The target was an HPt domain-containing protein from Cytophagales: MLQLTNINYQMVLEMAEGEKDFEIELLEAIVNSVIDLRNKYVEGILGQNEEMIMQARHKIKPTLSLFGLEKLSSVIEEGKIILGENNMIGPETDRHKTEFIEAVEDLIEEINQIDK

The starting minibinder, and first reference, was: SRERAEREMRRTARRHGIDDASPQGRALRRLYLAFIDDDDDALDALMDEAFRDPGNRRVLAVFVFFLSSFDFSEELRERR

Predicted structure:
């Protein structure tokens, strides 16, 4: 069995209740949500737009909690400190941005393996 | 606007068999209100409650579908 570390797949299965089309729709919704998060979060950092970043975090919060997206959640929590302490500029911000993008891409790649 | 967001939530719910006046429709509205008001404690409690009730897991899925498809920029963003 594929061991998943970025998502609690059992929650997806329980919410889909044995309906495969519904499971696929749910996984697609999660992917779409994290792509939107990635776009808004990175755009917010590049524009030093704290409001945009805060809104992106707000929107993804239920999805993070429901599906146990622990790696992504951890990176987002670190970002609250890092982005604030560095005014969204500099090498620590660049490192965080890279880690955040990697966390999103790792999650999407892992979800794509489920459907194979 | 909140009116636009709520309309899309209802449209999403109806696509998945949830009537506005049903217990499931009311549970979905509570989730939406807690979310839009940024009430983390209420939202977490409502999601836990819905998950424990087998009849409400579809409500959580519909909530996720709505969140994934709707641009909340107007509803969450403070304009300067």

Every structure and outcome described here came from computation rather than measurement.

The first round tried F70Y+L76Q+R77H. Binder Phe70 made a backbone hydrogen bond to target Lys59, Leu76 rested against target Gln55 and His58, and Arg77 grazed target Glu51 and Gln55. Once these substitutions were in the sequence, predicted affinity was essentially unchanged, and the reference stayed. In the binder, Tyr70 kept the bond, which needs no particular side chain, while Gln76 made only faint contacts and His77 had no lasting ones. This end of the binder probably contributed little.

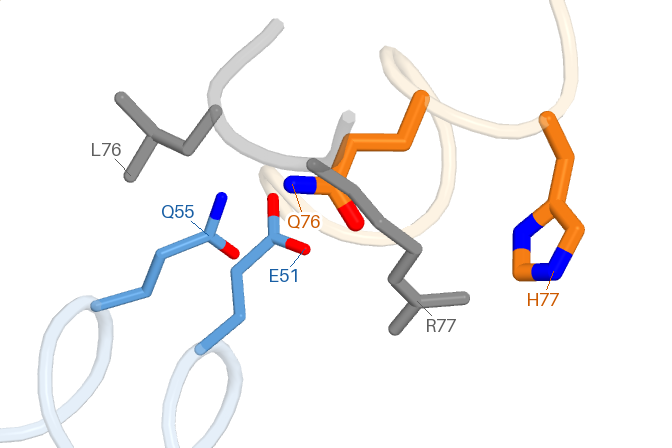
L76Q+R77H near target Glu51 and Gln55, with the old binder laid onto the new pose, old side chains in gray, new ones in orange and target residues in blue. These views use one predicted model apiece and draw its polar contacts as dashes; a bond that most other predictions lack is treated as absent in the text.

Round two combined P54A+L60N+D71G. Binder Leu60, in helix 4, lay against target Leu66, while Pro54 brushed target Glu17 and loop residue Asp71 brushed target Lys40 and Lys59. The computed verdict was inconsequential, and the variant was set aside. Binder Asn60 still reached target Leu66, Ala54 stayed marginal and Gly71 lost touch. Asparagine is polar but close to leucine in size, which may have made it an adequate stand-in.

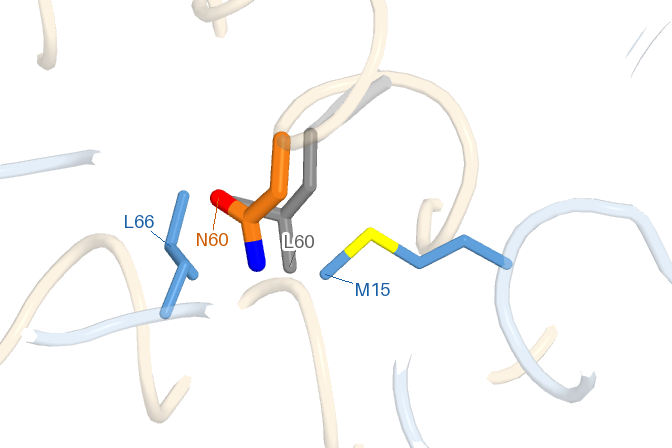
L60N beside target Met15 and Leu66.

Round three placed R57E+L60W+L67N in helix 4. Binder Arg57 had skimmed target Glu14, Met15 and Glu17, while binder Leu60 and Leu67 met target Leu66 and Pro62, respectively. Owing to these substitutions, the modelled complex weakened. Binder Trp60 retained its partner, but Glu57 sat near the like charge of target Glu14, and binder Asn67 left the proline to hydrogen-bond with the backbone of target Lys59. Repulsion and lost nonpolar contact were both plausible causes.

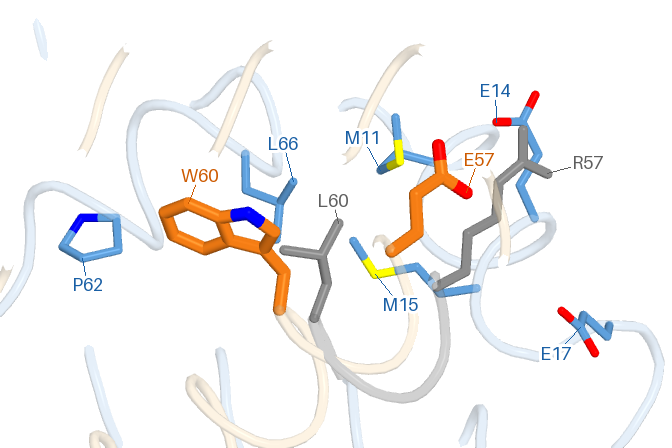
R57E+L60W with target Met11, Glu14, Met15, Glu17, Pro62 and Leu66.

Round four tested L60A alone, shortening the binder side chain that met target Leu66. With L60A in place, the binder was predicted to underperform the reference. The alanine still touched that leucine, but contacts elsewhere shifted, and binder Phe35 and Phe51 lost target Pro62 and Glu14, respectively. Since asparagine had been tolerated, the cost may have come from reduced bulk more than from reduced hydrophobicity.

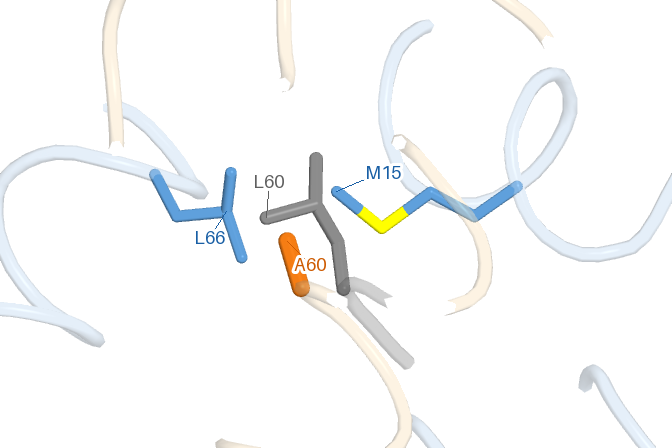
L60A beside target Met15 and Leu66.

Round five introduced I36F+F65S+S73N. Binder Phe65, in helix 4, covered target Phe22, Glu25, Leu26 and Ala29, whereas binder Ile36 and Ser73 only grazed target His58 and Gln55, respectively. Once all three were in, predicted affinity was lower. Binder Ser65 offered just a hydrogen bond to target Glu25, binder Phe36 found no stable partner, and Asn73 met target Lys40. Uncovering the largely nonpolar patch under the old ring was the likeliest cost, though it was not tested separately.

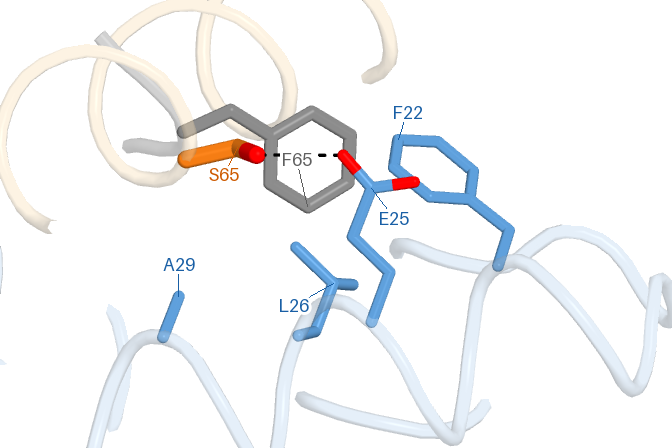
F65S facing target Phe22, Glu25, Leu26 and Ala29.

Round six made S68A in helix 4, where the binder's serine sat against target Ala29. The prediction judged the substitution inconsequential, and it was not kept. Alanine made the same contact, suggesting that a small side chain sufficed and the hydroxyl added little.

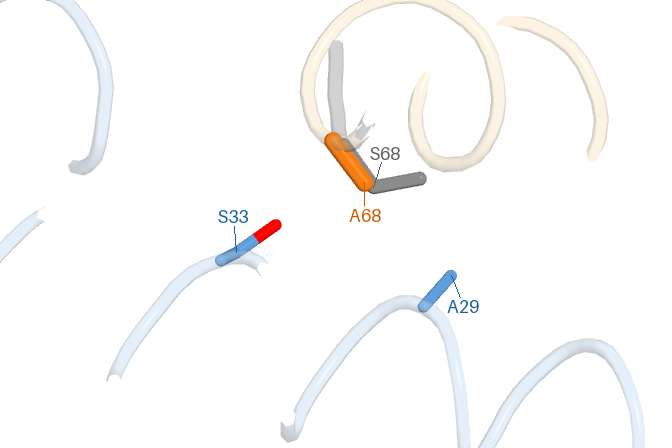
S68A next to target Ala29 and Ser33.

Round seven tried L76F in helix 5, where the binder's leucine leaned on target Gln55 and His58. After this substitution, the modelled complex held about as well as before, so the reference kept leucine. The ring met the same two residues, and its extra surface apparently found nothing more to grip.

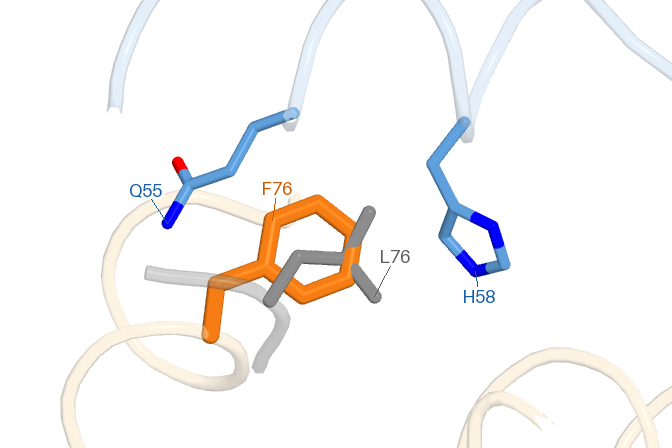
L76F against target Gln55 and His58.

Round eight turned to helix 3 with F51Y. Binder Phe51 had nestled among target Met11, Glu14 and Met15. With F51Y in place, the binder roughly matched the reference in predicted binding and did not replace it. The tyrosine kept target Met11 and hydrogen-bonded to Glu14 but gave up Met15, so a polar gain may have offset a nonpolar loss.

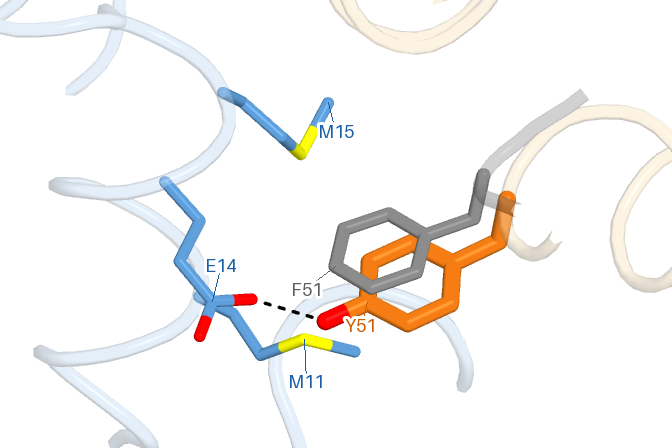
F51Y among target Met11, Glu14 and Met15.

Round nine combined V64A+D71W+E78Q. Binder Val64, in helix 4, contacted target Leu26 and Phe67. In the binder's loops, Asp71 brushed target Lys40 and Lys59, and Glu78 had no regular partner. Once these substitutions were made, expected affinity fell. Binder Ala64 lost target Leu26, binder Trp71 settled against target Ala56, Lys59 and Ile60, and binder Gln78 stayed free. The pose also shifted, and binder Phe70 lost its backbone bond. The tryptophan's new contacts apparently could not make up for these disturbances.

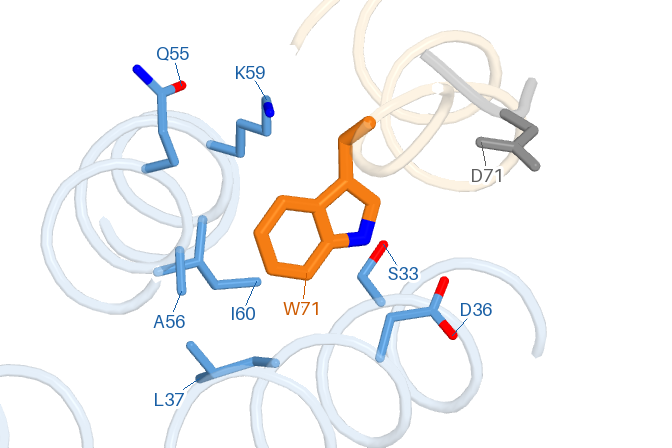
D71W near target Ala56, Lys59 and Ile60, with the old binder laid onto the new pose.

Round ten tested L60I+F65R+F70W. Binder Leu60 adjoined target Leu66, binder Phe65 spanned target Phe22, Glu25, Leu26 and Ala29, and binder Phe70 had its backbone bond to target Lys59. The computed verdict was detrimental. Binder Ile60 and Trp70 preserved the old contacts, while Arg65 formed a salt bridge with target Glu25 and left the rest of the patch. As with serine, a polar interaction here seemed a poor exchange for nonpolar coverage.

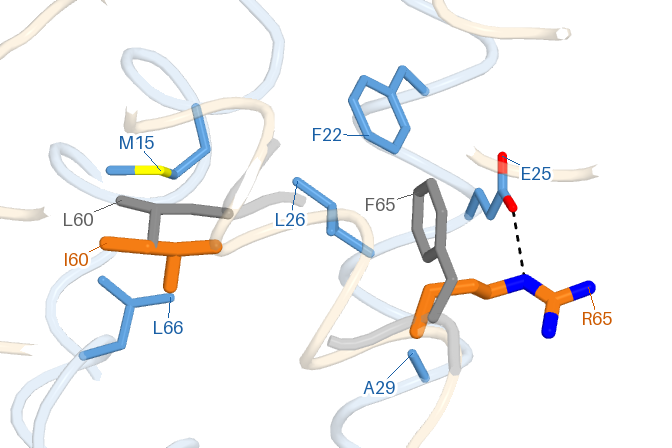
L60I+F65R with target Met15, Phe22, Glu25, Leu26, Ala29 and Leu66.

Round eleven made A61G, removing from binder helix 4 a methyl group that pressed on target Phe22. Owing to A61G, the modelled complex strengthened, and this variant became the reference. The glycine only skimmed target Met15, Phe22 and Leu26, but neighbouring binder Leu60 now reached target Met15. Glycine usually costs helix stability, so the gain probably came from letting the helix sit more snugly against the target.

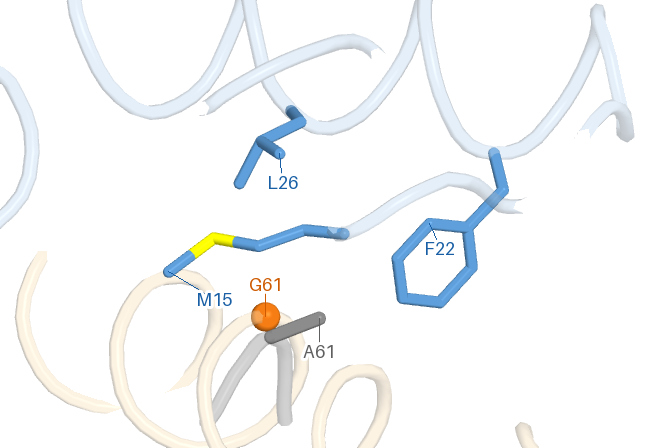
A61G facing target Met15, Phe22 and Leu26.

Round twelve applied V64A alone, trimming the binder valine that touched target Leu26 and Phe67. With V64A in place, the binder fell short of the reference in the prediction. The alanine retained only target Phe67, and adjacent binder Phe65 lost target Phe22 and Leu26. Valine's branched side chain probably both filled a nonpolar space and supported its neighbour, which could also partly explain round nine.

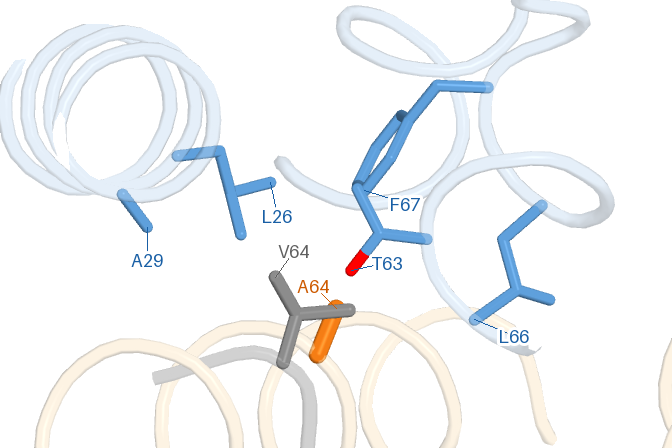
V64A amid target Leu26, Ala29, Thr63, Leu66 and Phe67.

Round thirteen tried F35N in helix 2. Binder Phe35 lay across target His58, Lys59 and Pro62 and made a backbone hydrogen bond to that histidine. Once F35N was in the sequence, predicted affinity dropped. The backbone bond survived, but the ring's contacts vanished, and binder Phe72 parted from target Lys59. The value of this side chain therefore seemed to lie in the surface it buried.

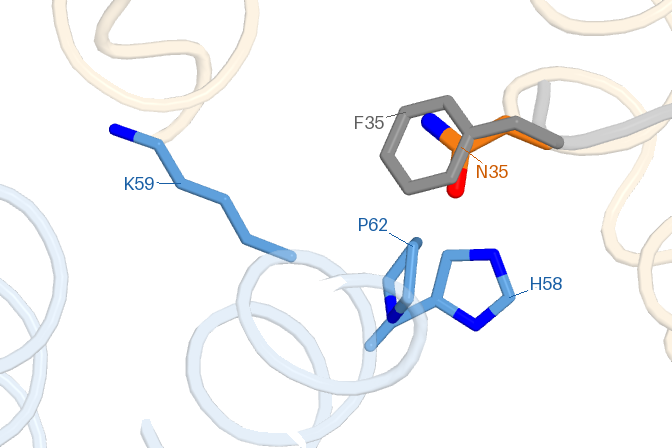
F35N beside target His58, Lys59 and Pro62.

Round fourteen introduced R57Y+L67E+R80Q. Binder Arg57 lightly touched target Glu14, Met15 and Glu17; binder Leu67 met target Pro62 and made a backbone bond to Lys59; and the binder's terminal Arg80 had no lasting contact. The computed verdict was strongly detrimental. Binder Tyr57 lay against target Glu14 and Met15, binder Gln80 grazed target Glu51, and binder Glu67 traded its contacts for a hydrogen bond to target Thr63. Binder Asp38 and Asp40 lost their salt bridges to target Lys61, although binder Asp44 gained one. Putting a charge in a leucine's nonpolar site was a likely, but unisolated, cause.

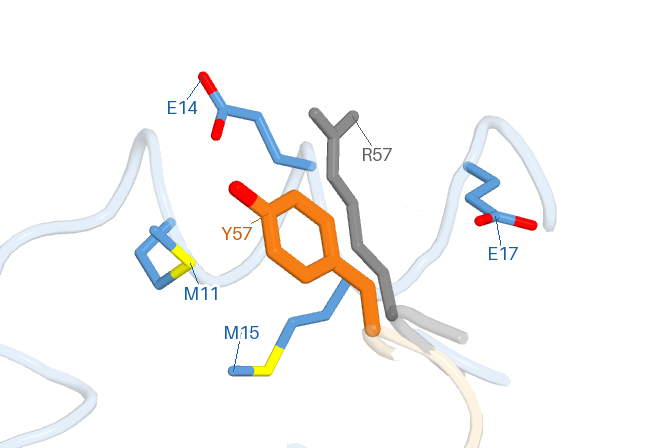
R57Y near target Met11, Glu14, Met15 and Glu17.

Round fifteen combined D44A+M47F+L76F. In binder helix 3, Asp44 brushed target Ser65 and Met47 lay over target Pro62 and Leu66; binder Leu76 met target Gln55 and His58. Owing to these substitutions, the complex was predicted to strengthen, and all three entered the reference. Binder Ala44 had no stable contact, Phe47 kept the methionine's partners, and Phe76 added target Lys59. Binder Phe51 also took over from Leu60 against target Leu66. A rigid ring at position 47 may have suited this nonpolar surface, but credit could not be divided, and L76F alone had been neutral earlier.

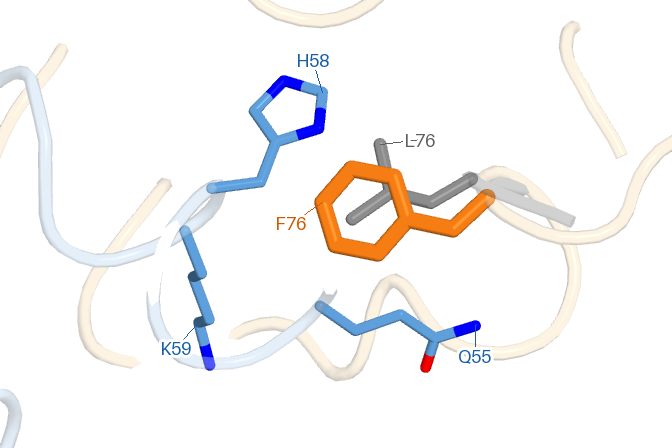
L76F with target Gln55, His58 and Lys59.

Round sixteen tested R57K, where the binder's arginine skirted target Glu14, Met15 and Glu17. With R57K in place, the binder was predicted to perform about as well as the reference, which was retained. Lysine made fuller contact with target Glu14 and Met15, but it offered this acidic edge the same positive charge, perhaps explaining why little changed.

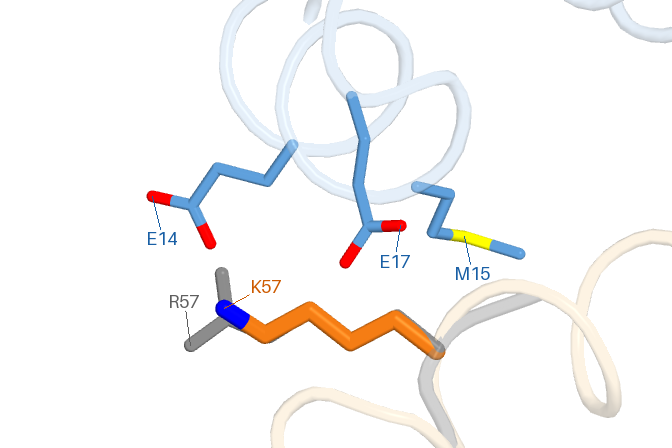
R57K beside target Glu14, Met15 and Glu17.

Round seventeen made G61A, restoring the methyl group where the binder's glycine skimmed target Met15, Phe22 and Leu26. Once alanine was back, computed affinity was lower, so glycine stayed. The methyl again pressed on target Phe22. This mirrored round eleven in a different background and supported the inference that the extra contact amounted to crowding.

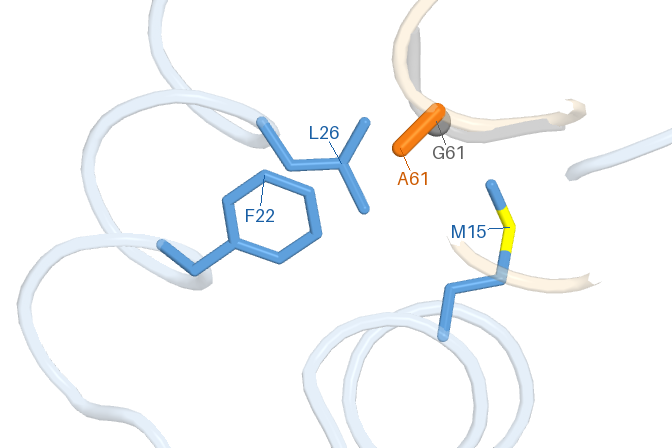
G61A facing target Met15, Phe22 and Leu26.

Round eighteen tried F35L+L43W+F76Y. Binder Phe35 covered target His58, Lys59 and Pro62, binder Leu43 met the same proline from helix 3, and binder Phe76 touched target Gln55, His58 and Lys59. The prediction judged the variant severely detrimental. Binder Leu35 lost target Lys59, and although binder Trp43 reached target Pro62, binder Phe47 no longer did. Binder Tyr76 kept its partners and added a hydrogen bond to the backbone of target Lys59. The bulky tryptophan may have upset the fit around the proline, possibly compounded by the missing ring at position 35.

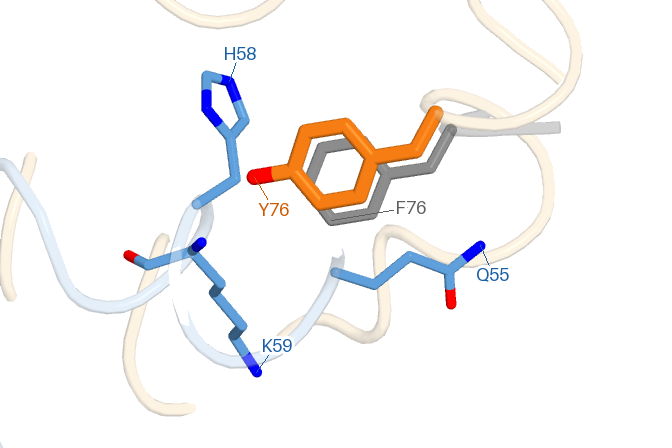
F76Y against target Gln55, His58 and Lys59.

Round nineteen made F65I, replacing the binder ring that lay over target Phe22, Glu25, Leu26 and Ala29. After this substitution, the modelled complex was about as strong as before, and the reference stood. Isoleucine kept all those partners, and binder Val62 gained contact with target Phe22. Taken with the serine and arginine variants, this suggested that the site needed nonpolar bulk but not necessarily a ring.

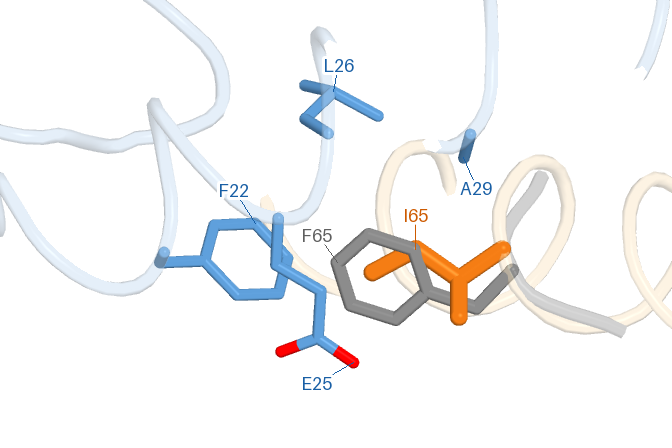
F65I facing target Phe22, Glu25, Leu26 and Ala29.

The best design carried D44A+M47F+A61G+L76F and was predicted to bind far better than the start, with a confidently modelled interface: SRERAEREMRRTARRHGIDDASPQGRALRRLYLAFIDDDDDALAALFDEAFRDPGNRRVLGVFVFFLSSFDFSEEFRERR

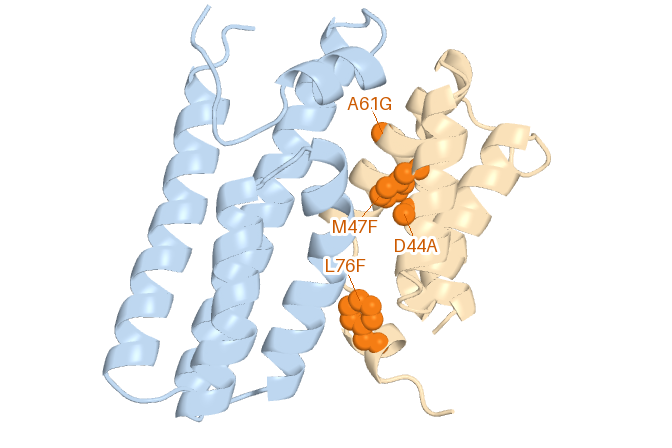
The whole final complex, with the target in pale blue, the binder in pale orange and side chains that differ from the start as orange spheres.

Overall, the predictions favored close nonpolar coverage of two target surfaces. Against target Phe22, Leu26 and Phe67, they preferred binder helix 4 with glycine at 61, valine over alanine at 64, and a substantial hydrophobic residue, phenylalanine or isoleucine, at 65. Around target His58, Lys59, Pro62 and Leu66, they favored binder Phe35 together with Leu43, Phe47, Leu67 and Phe76, though support for those last four came only from combined substitutions. The best design also kept salt bridges from binder Asp38 and Asp40 to target Lys61 and from binder Arg58 to target Glu19, none of them tested directly.

The predictions tolerated conservative changes at binder positions 51, 57 and 68. They disfavored alanine at 60, 61 or 64 and asparagine at 35, as well as combinations that put polar or charged residues at 65 or 67, tryptophan at 43, or an acid beside target Glu14. They generally favored keeping a snug nonpolar fit over trading it for a new hydrogen bond or salt bridge.